# Designing a minibinder against a Microgenomates Nudix protein

The target was a Nudix hydrolase domain-containing protein from the Microgenomates group, and the sequence used may be one domain of it.

Target: MINCTFENGHKASLKHVVVDAIVINGDKILLIKRAPHLSNGGKWAIPGGFLDRDETCERAVLRELKEETGLSGKIVELFKIIDNPKRKNEDRQNVTFVYHIKASGKIKIDPKEISGAKWFDANNLPKQEDFAFDHFEIIESFLTSHA

Starting 80-residue binder: GLNFSREFLEFLLGWAKEFLDMVERGIDTKEYMESPDVEIAEETFESEEELRFFLKIIKTGDAEVLKEIIRRLEEEIRKQ

Modelled complex:
Amino acid sequence: MINCTFENGHKASLKHVVVDAIVINGDKILLIKRAPHLSNGGKWAIPGGFLDRDETCERAVLRELKEETGLSGKIVELFKIIDNPKRKNEDRQNVTFVYHIKASGKIKIDPKEISGAKWFDANNLPKQEDFAFDHFEIIESFLTSHA
Amino acid sequence: GLNFSREFLEFLLGWAKEFLDMVERGIDTKEYMESPDVEIAEETFESEEELRFFLKIIKTGDAEVLKEIIRRLEEEIRKQ
């Protein structure tokens, strides 16, 4: 929750806005391993981050992908918006925009954000228990929809 | 002492603990980090001293070295 006061004095508790990337090249999906000092450190996730001021969600998700992995992405579609306040394994309430992205370039990780990045076959993903947040469920939903 | 920000000290501590766990489980951390599929964006470090310290953590492969690094980092964080 973001507790804020607007310029007219009105107070509100707002959800965070998050963008997440399902990056597909061929039959492979990109996963990142969260840096150990972060929340859910050492677990697999899809790339993503907060929507900043003065950018669109599409720009934000491509920026986060580039910053975390060095990869350049192209939006294929907006796959899903997730706004459920009772999402499992979340310590914040988010509105999450999940994009399907095709990427190019060589992986170059930012160790302040991630400790690894790998292309996985969709049929040989890490175990659900090794995923951060609800990212395993998001990926499974995508794969089921795009079978 | 180490002249790093609290945020950078906590970053180093997280990595040191992760790599200690890997070494104690018998994982070859030097080979892991030097894999052709993993390249580090070294330009994100603010100084050569910061980069050198980070590289020591990921390249040592030695549990006792990592334990001493962790002790030193925890002491420096406590001083902050």

The site spanned target residues K106 to W119, which run from a loop into a strand, together with nearby K33, A35, P36, H37, G42 and W44. All structures and binding outcomes here were computed, and none was measured. Each design added substitutions to the running best, initially the starting binder. Residues belong to the binder unless labelled as the target's.

## Design 1: G14A, W15Y and T44S

In the first helix, G14 grazed target P36 and H37, while W15 lay against target P36, P111 and S115 and hydrogen-bonded to the P111 backbone. Loop residue T44 touched target D110 and bonded through its backbone to target K112.

The substitutions left the predicted hold on the target tighter, and all were carried forward. A14 settled against target P36 and H37, Y15 kept the tryptophan's contacts and added target A35, and S44 gained a hydrogen bond to target D110. Alanine also suits a helix better than glycine. Any of these may have helped.

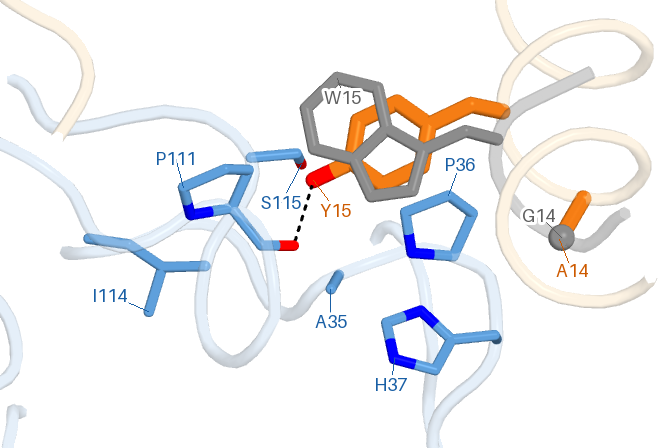
W15Y and G14A near target A35, P36, H37 and P111, with old side chains gray, new ones orange and target residues blue. Here and below, any dashes link polar atoms that lie close in one sampled model; the text goes by what most predictions agree on, which may be fewer bonds.

## Design 2: F45L and F54L

F45 in the loop and F54 in the third helix both rested on target P111.

With the leucines present, predicted binding appeared greatly diminished, and they were dropped. L54 still met target P111, but L45 only brushed it and target K112. Contacts also shifted around the second helix, where Y32 left target S115. Aromatic faces stack well on proline, which leucine probably could not match.

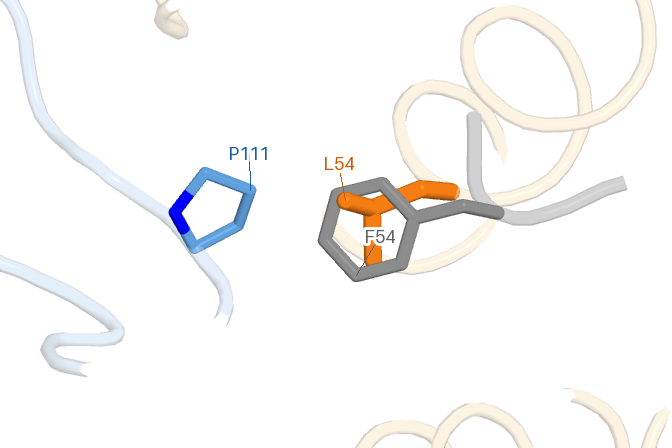
F54L beside target P111.

## Design 3: Y15F and E43R

Y15 hydrogen-bonded to the backbone of target P111, and loop residue E43 formed a salt bridge with target K108.

Set against the running best, the variant was predicted to be far inferior and was discarded. No reliable complex emerged. Phenylalanine lacks the hydrogen-bond donor that tyrosine and tryptophan share, and arginine would face a like charge, so either could have been responsible.

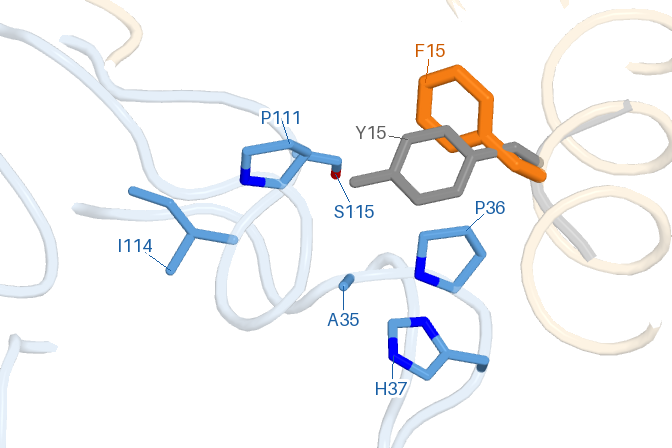
Y15F laid onto the earlier pose, near target P36, P111 and S115.

## Design 4: F8M and A41K

F8, in the first helix, leaned on target K112. Loop residue A41 touched target K108 and paired its backbone with target I109.

The pair had essentially no predicted effect and was not kept. M8 scarcely reached target K112, while K41 retained the backbone pairing and lay along target K108, I109 and D110. Both positions may be tolerant, though a loss and a gain could have cancelled.

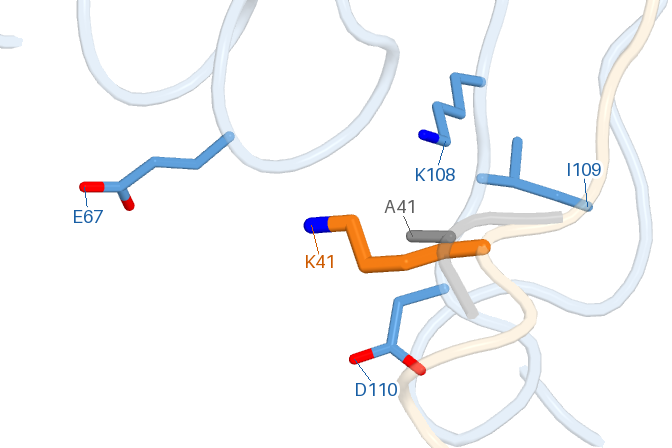
A41K with target K108, I109 and D110.

## Design 5: F11M and P36L

F11, in the first helix, sat against target H37, P111 and K112. The binder's P36, in the loop, made no lasting contact.

This variant looked like a far better binder in the prediction and became the running best. M11 kept the same partners, and L36 lightly touched target W44 and S115 to A117. V38 gained target A117, while Y32 left target S115 and traded packing for a hydrogen bond at target K33. Removing proline may have freed the loop to follow the target strand, or flexible methionine may have fitted better.

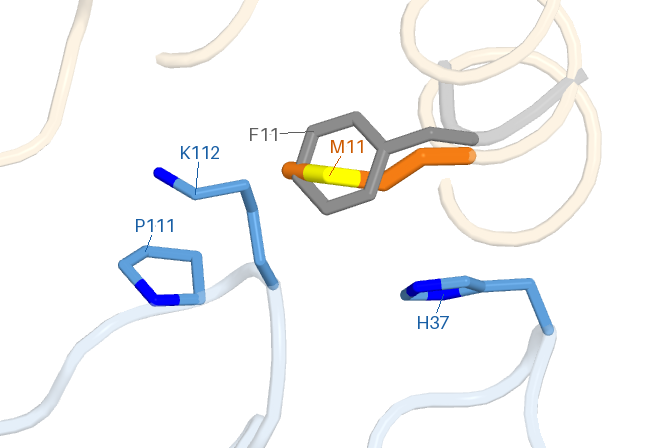
F11M among target H37, P111 and K112.

## Design 6: E10A and D37L

E10, in the first helix, skimmed target H37. Loop residue D37 paired its backbone with target A117, touched target K118 and W119, and hydrogen-bonded to the W119 backbone.

The modelled hold became much looser, and the pair was rejected. Neither new residue kept a stable contact, V38 lost target I109 and A117, and Y32 lost its bond to target K33. D37 was the likelier cause, since leucine's side chain cannot accept a hydrogen bond.

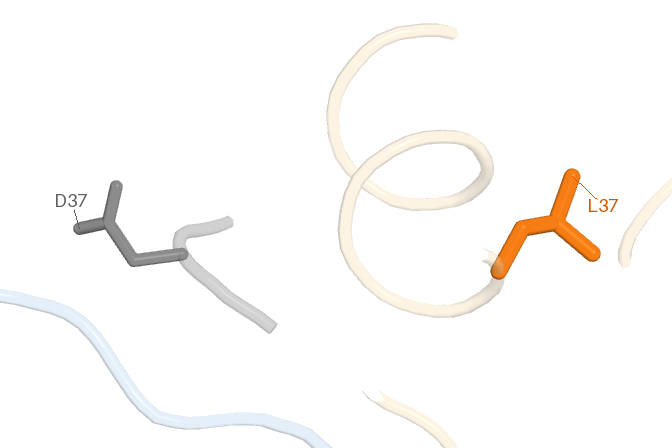
D37L with the old binder laid onto the new pose and no target residue near enough to draw.

## Design 7: M11Y and E39F

M11 contacted target H37, P111 and K112. Loop residue E39 formed a salt bridge with target K106 and paired its backbone with target I107 and I109.

With these substitutions, predicted binding appeared sharply reduced, and neither was kept. Y11 added hydrogen bonds to the backbone of target P111 and K112, and F39 kept the pairing while lying against target K106 and K108. The lost salt bridge may have outweighed the new bonds, or tyrosine may have been too bulky.

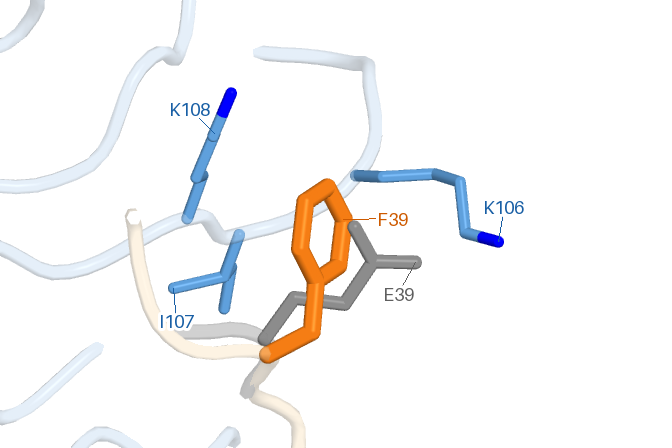
E39F beside target K106, I107 and K108.

## Design 8: E18L, E39M and F54I

E18, in the first helix, rested on target P36. E39 bridged to target K106, and F54 met target P111.

Compared with the running best, computed binding was far inferior, and the variant was set aside. Its placement was too uncertain to read contacts from. Losing the charge beside target K106 or the ring beside target P111 were both plausible causes.

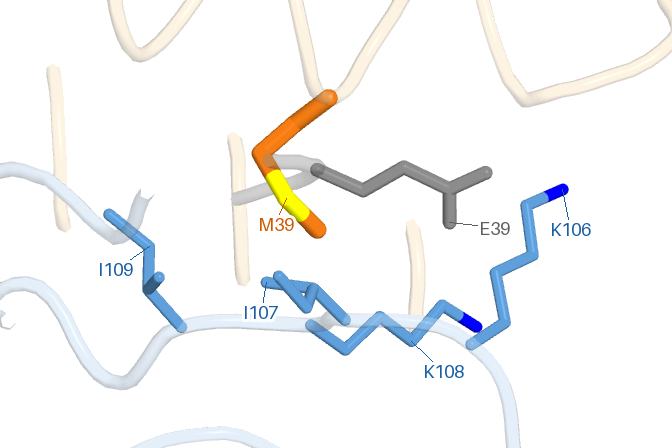
E39M near target K106 to I109.

## Design 9: E18M, V38Y and E39I

Loop residue V38 nestled among target I107, I109, G116 and A117. E18 touched target P36, and E39 paired with target K106.

The combination was predicted to be unfavorable and was not adopted. M18 and Y38 kept their predecessors' partners, and Y38 added a hydrogen bond to the backbone of target S115. I39 preserved the backbone pairing but not the salt bridge, which may explain the decline.

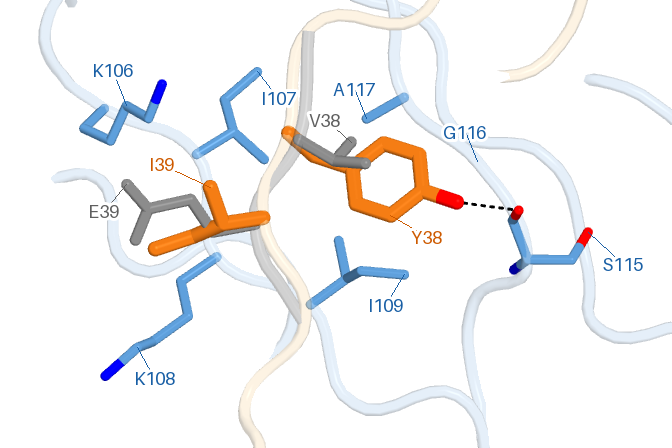
V38Y and E39I with target K106 to I109 and S115 to A117.

## Design 10: M11Y, E43L and S44F

M11 lay against target H37, P111 and K112. E43 bridged to target K108, and S44 hydrogen-bonded to target D110 and K112.

The variant looked like a much worse binder in the prediction and was dropped. It had no dependable binding position. Hydrophobic side chains at 43 and 44 probably suited their charged partners poorly, though Y11 may also have contributed.

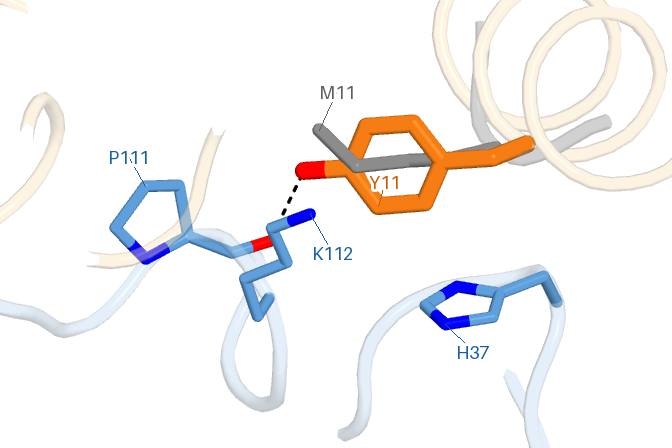
M11Y near target H37, P111 and K112.

## Design 11: E39D, F45Y and F54M

E39 reached target K106, while F45 and F54 sat against target P111.

These substitutions left the predicted hold far looser and were discarded. D39 lost the salt bridge and the backbone bond to target I109, suggesting that the charge needed glutamate's length. Y45 stayed on target P111, but M54 hardly reached it and I40 lost it, so weaker packing may have shared the blame.

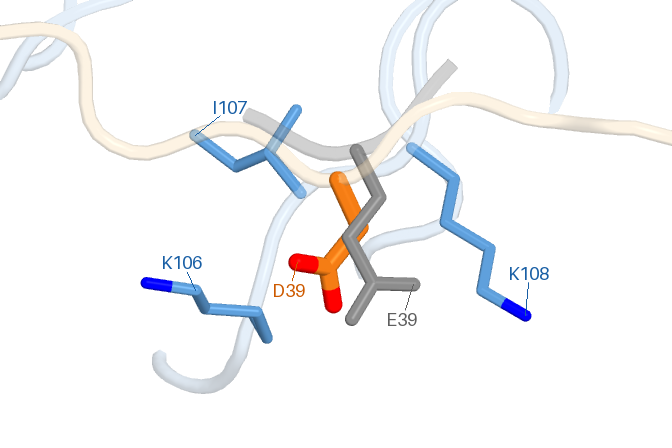
E39D beside target K106, I107 and K108.

## Design 12: M11E, E18G and Y32M

M11 touched target H37, P111 and K112, and E18 touched target P36. Y32, in the second helix, hydrogen-bonded to target K33.

In their presence, modelled binding appeared severely diminished, and the running best stood. The complex could not be placed with confidence. A charge against target P111, a helix-weakening glycine and a missing hydroxyl were all possible reasons.

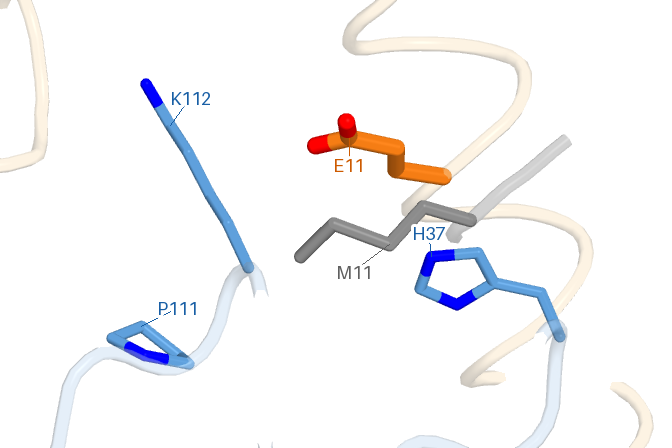
M11E near target H37, P111 and K112.

## Design 13: Y32Q and E43Q

Y32 hydrogen-bonded to target K33, and E43 formed its salt bridge with target K108.

Against the running best, predicted binding was far inferior, and both were rejected. Q32 only grazed target K33, Q43 made no persistent contact, and V38 lost target A117. Polarity alone seemed insufficient, since glutamine lacks both tyrosine's reach and glutamate's charge.

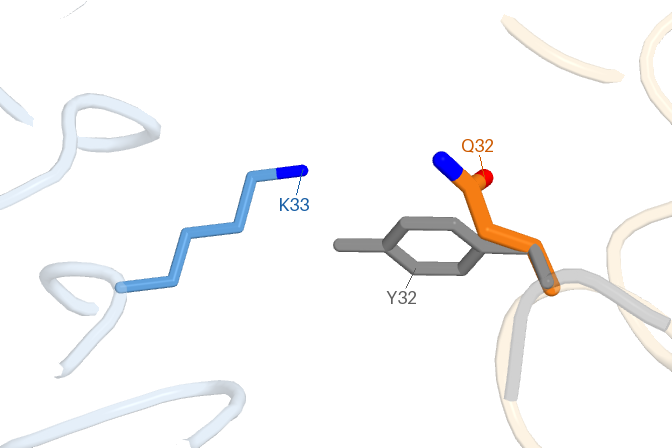
Y32Q beside target K33.

## Design 14: A14R, V38A and E39L

A14 sat against target P36 and H37, V38 lay among target I107, I109, G116 and A117, and E39 bridged to target K106.

The set was computed to be strongly unfavorable and was not kept. No trustworthy arrangement was found. Arginine may have crowded the helix contact, while the loop gave up both hydrophobic bulk and a charge.

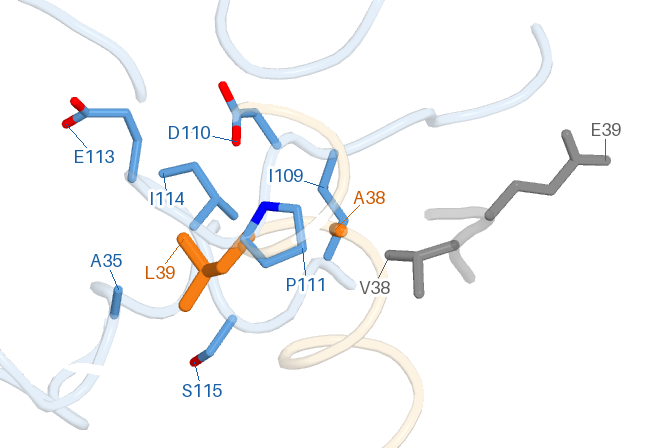
V38A and E39L laid onto the earlier pose, with target A35, I109, P111 and S115 among the residues drawn.

## Design 15: E10S, V38A and F54I

E10 brushed target H37, V38 covered the patch around target I107 and I109, and F54 met target P111.

This looked like a far worse binder in the model and was dropped. Its position on the target was unresolved. Smaller side chains at 38 and 54 probably mattered more than the change to lightly engaged E10.

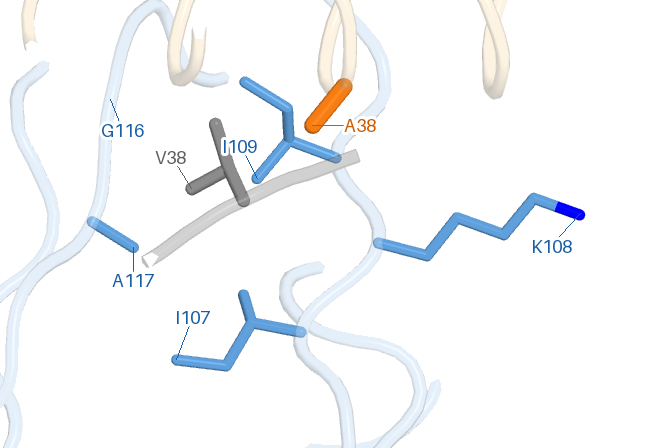
V38A laid onto the earlier pose, near target I107, I109, G116 and A117.

## Design 16: E18D and L36G

E18 rested on target P36, and L36 lightly touched target W44 and S115 to A117.

The pair loosened the predicted hold and was not adopted. D18 still met target P36, whereas G36 made no steady contact. Glycine may have left the loop too mobile, and aspartate is less suited to helices than glutamate.

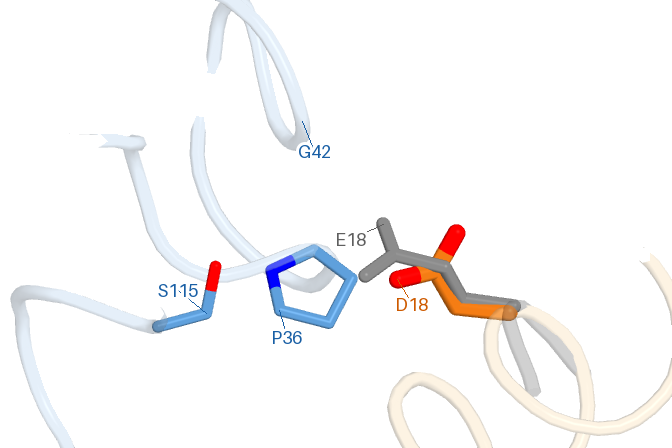
E18D with target P36, G42 and S115.

## Design 17: A14E and V38G

A14 fitted against target P36 and H37, and V38 against target I107, I109, G116 and A117.

With both replaced, predicted binding appeared greatly weakened, and the variant was discarded. The binder shifted and neither new residue held a contact. M11 also lost target P111, and E43 lost its salt bridge. Either a charge in the snug helix contact or the emptied hydrophobic patch could have displaced it.

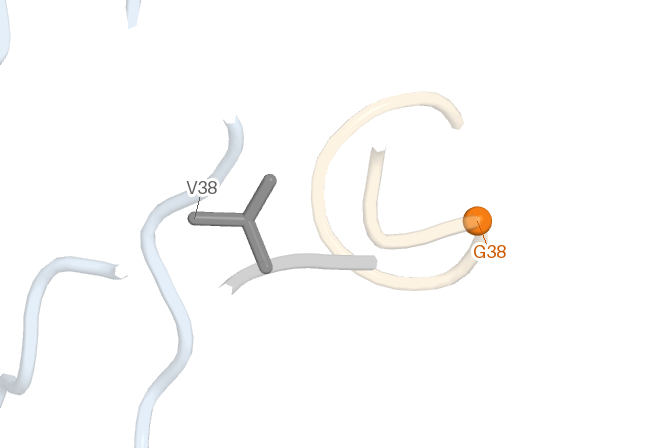
V38G with the old binder laid onto the new pose and no target residue near enough to draw.

## The overall best

Design 5 was the overall best, carrying F11M, G14A, W15Y, P36L and T44S. It was predicted to bind far better than the start, with a confidently modelled interface.

Final binder: GLNFSREFLEMLLAYAKEFLDMVERGIDTKEYMESLDVEIAEESFESEEELRFFLKIIKTGDAEVLKEIIRRLEEEIRKQ

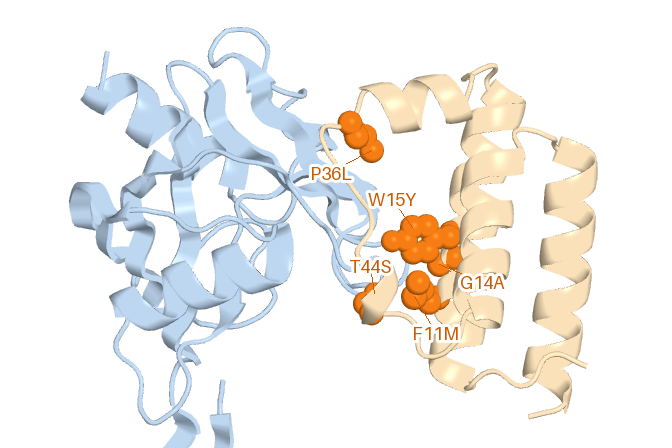
The whole final complex, with the target pale blue, the binder pale orange and side chains that differ from the start as orange spheres.

## What this target wants

Because substitutions always came in groups, preferences at single positions are inferences. The predictions favored a loop whose backbone pairs with target A117, I107 and I109 through positions 37, 39 and 41. Along it, they favored aspartate at 37, a hydrophobic side chain such as valine at 38, glutamates at 39 and 43 facing target K106 and K108, and serine at 44 beside target D110. Leucine at 36 fared better than proline or glycine.

Around target P111, the predictions favored methionine at 11, tyrosine with its hydrogen-bond donor at 15, I40, and phenylalanines at 45 and 54. Small A14 and E18 covered target P36, and Y32 reached target K33.

The predictions argued against neutralizing or shortening the loop's acids, shrinking V38, replacing the rings at 45 and 54, and putting charged residues at 11 or 14. Added hydrogen bonds did not rescue designs that gave up the salt bridge to target K106.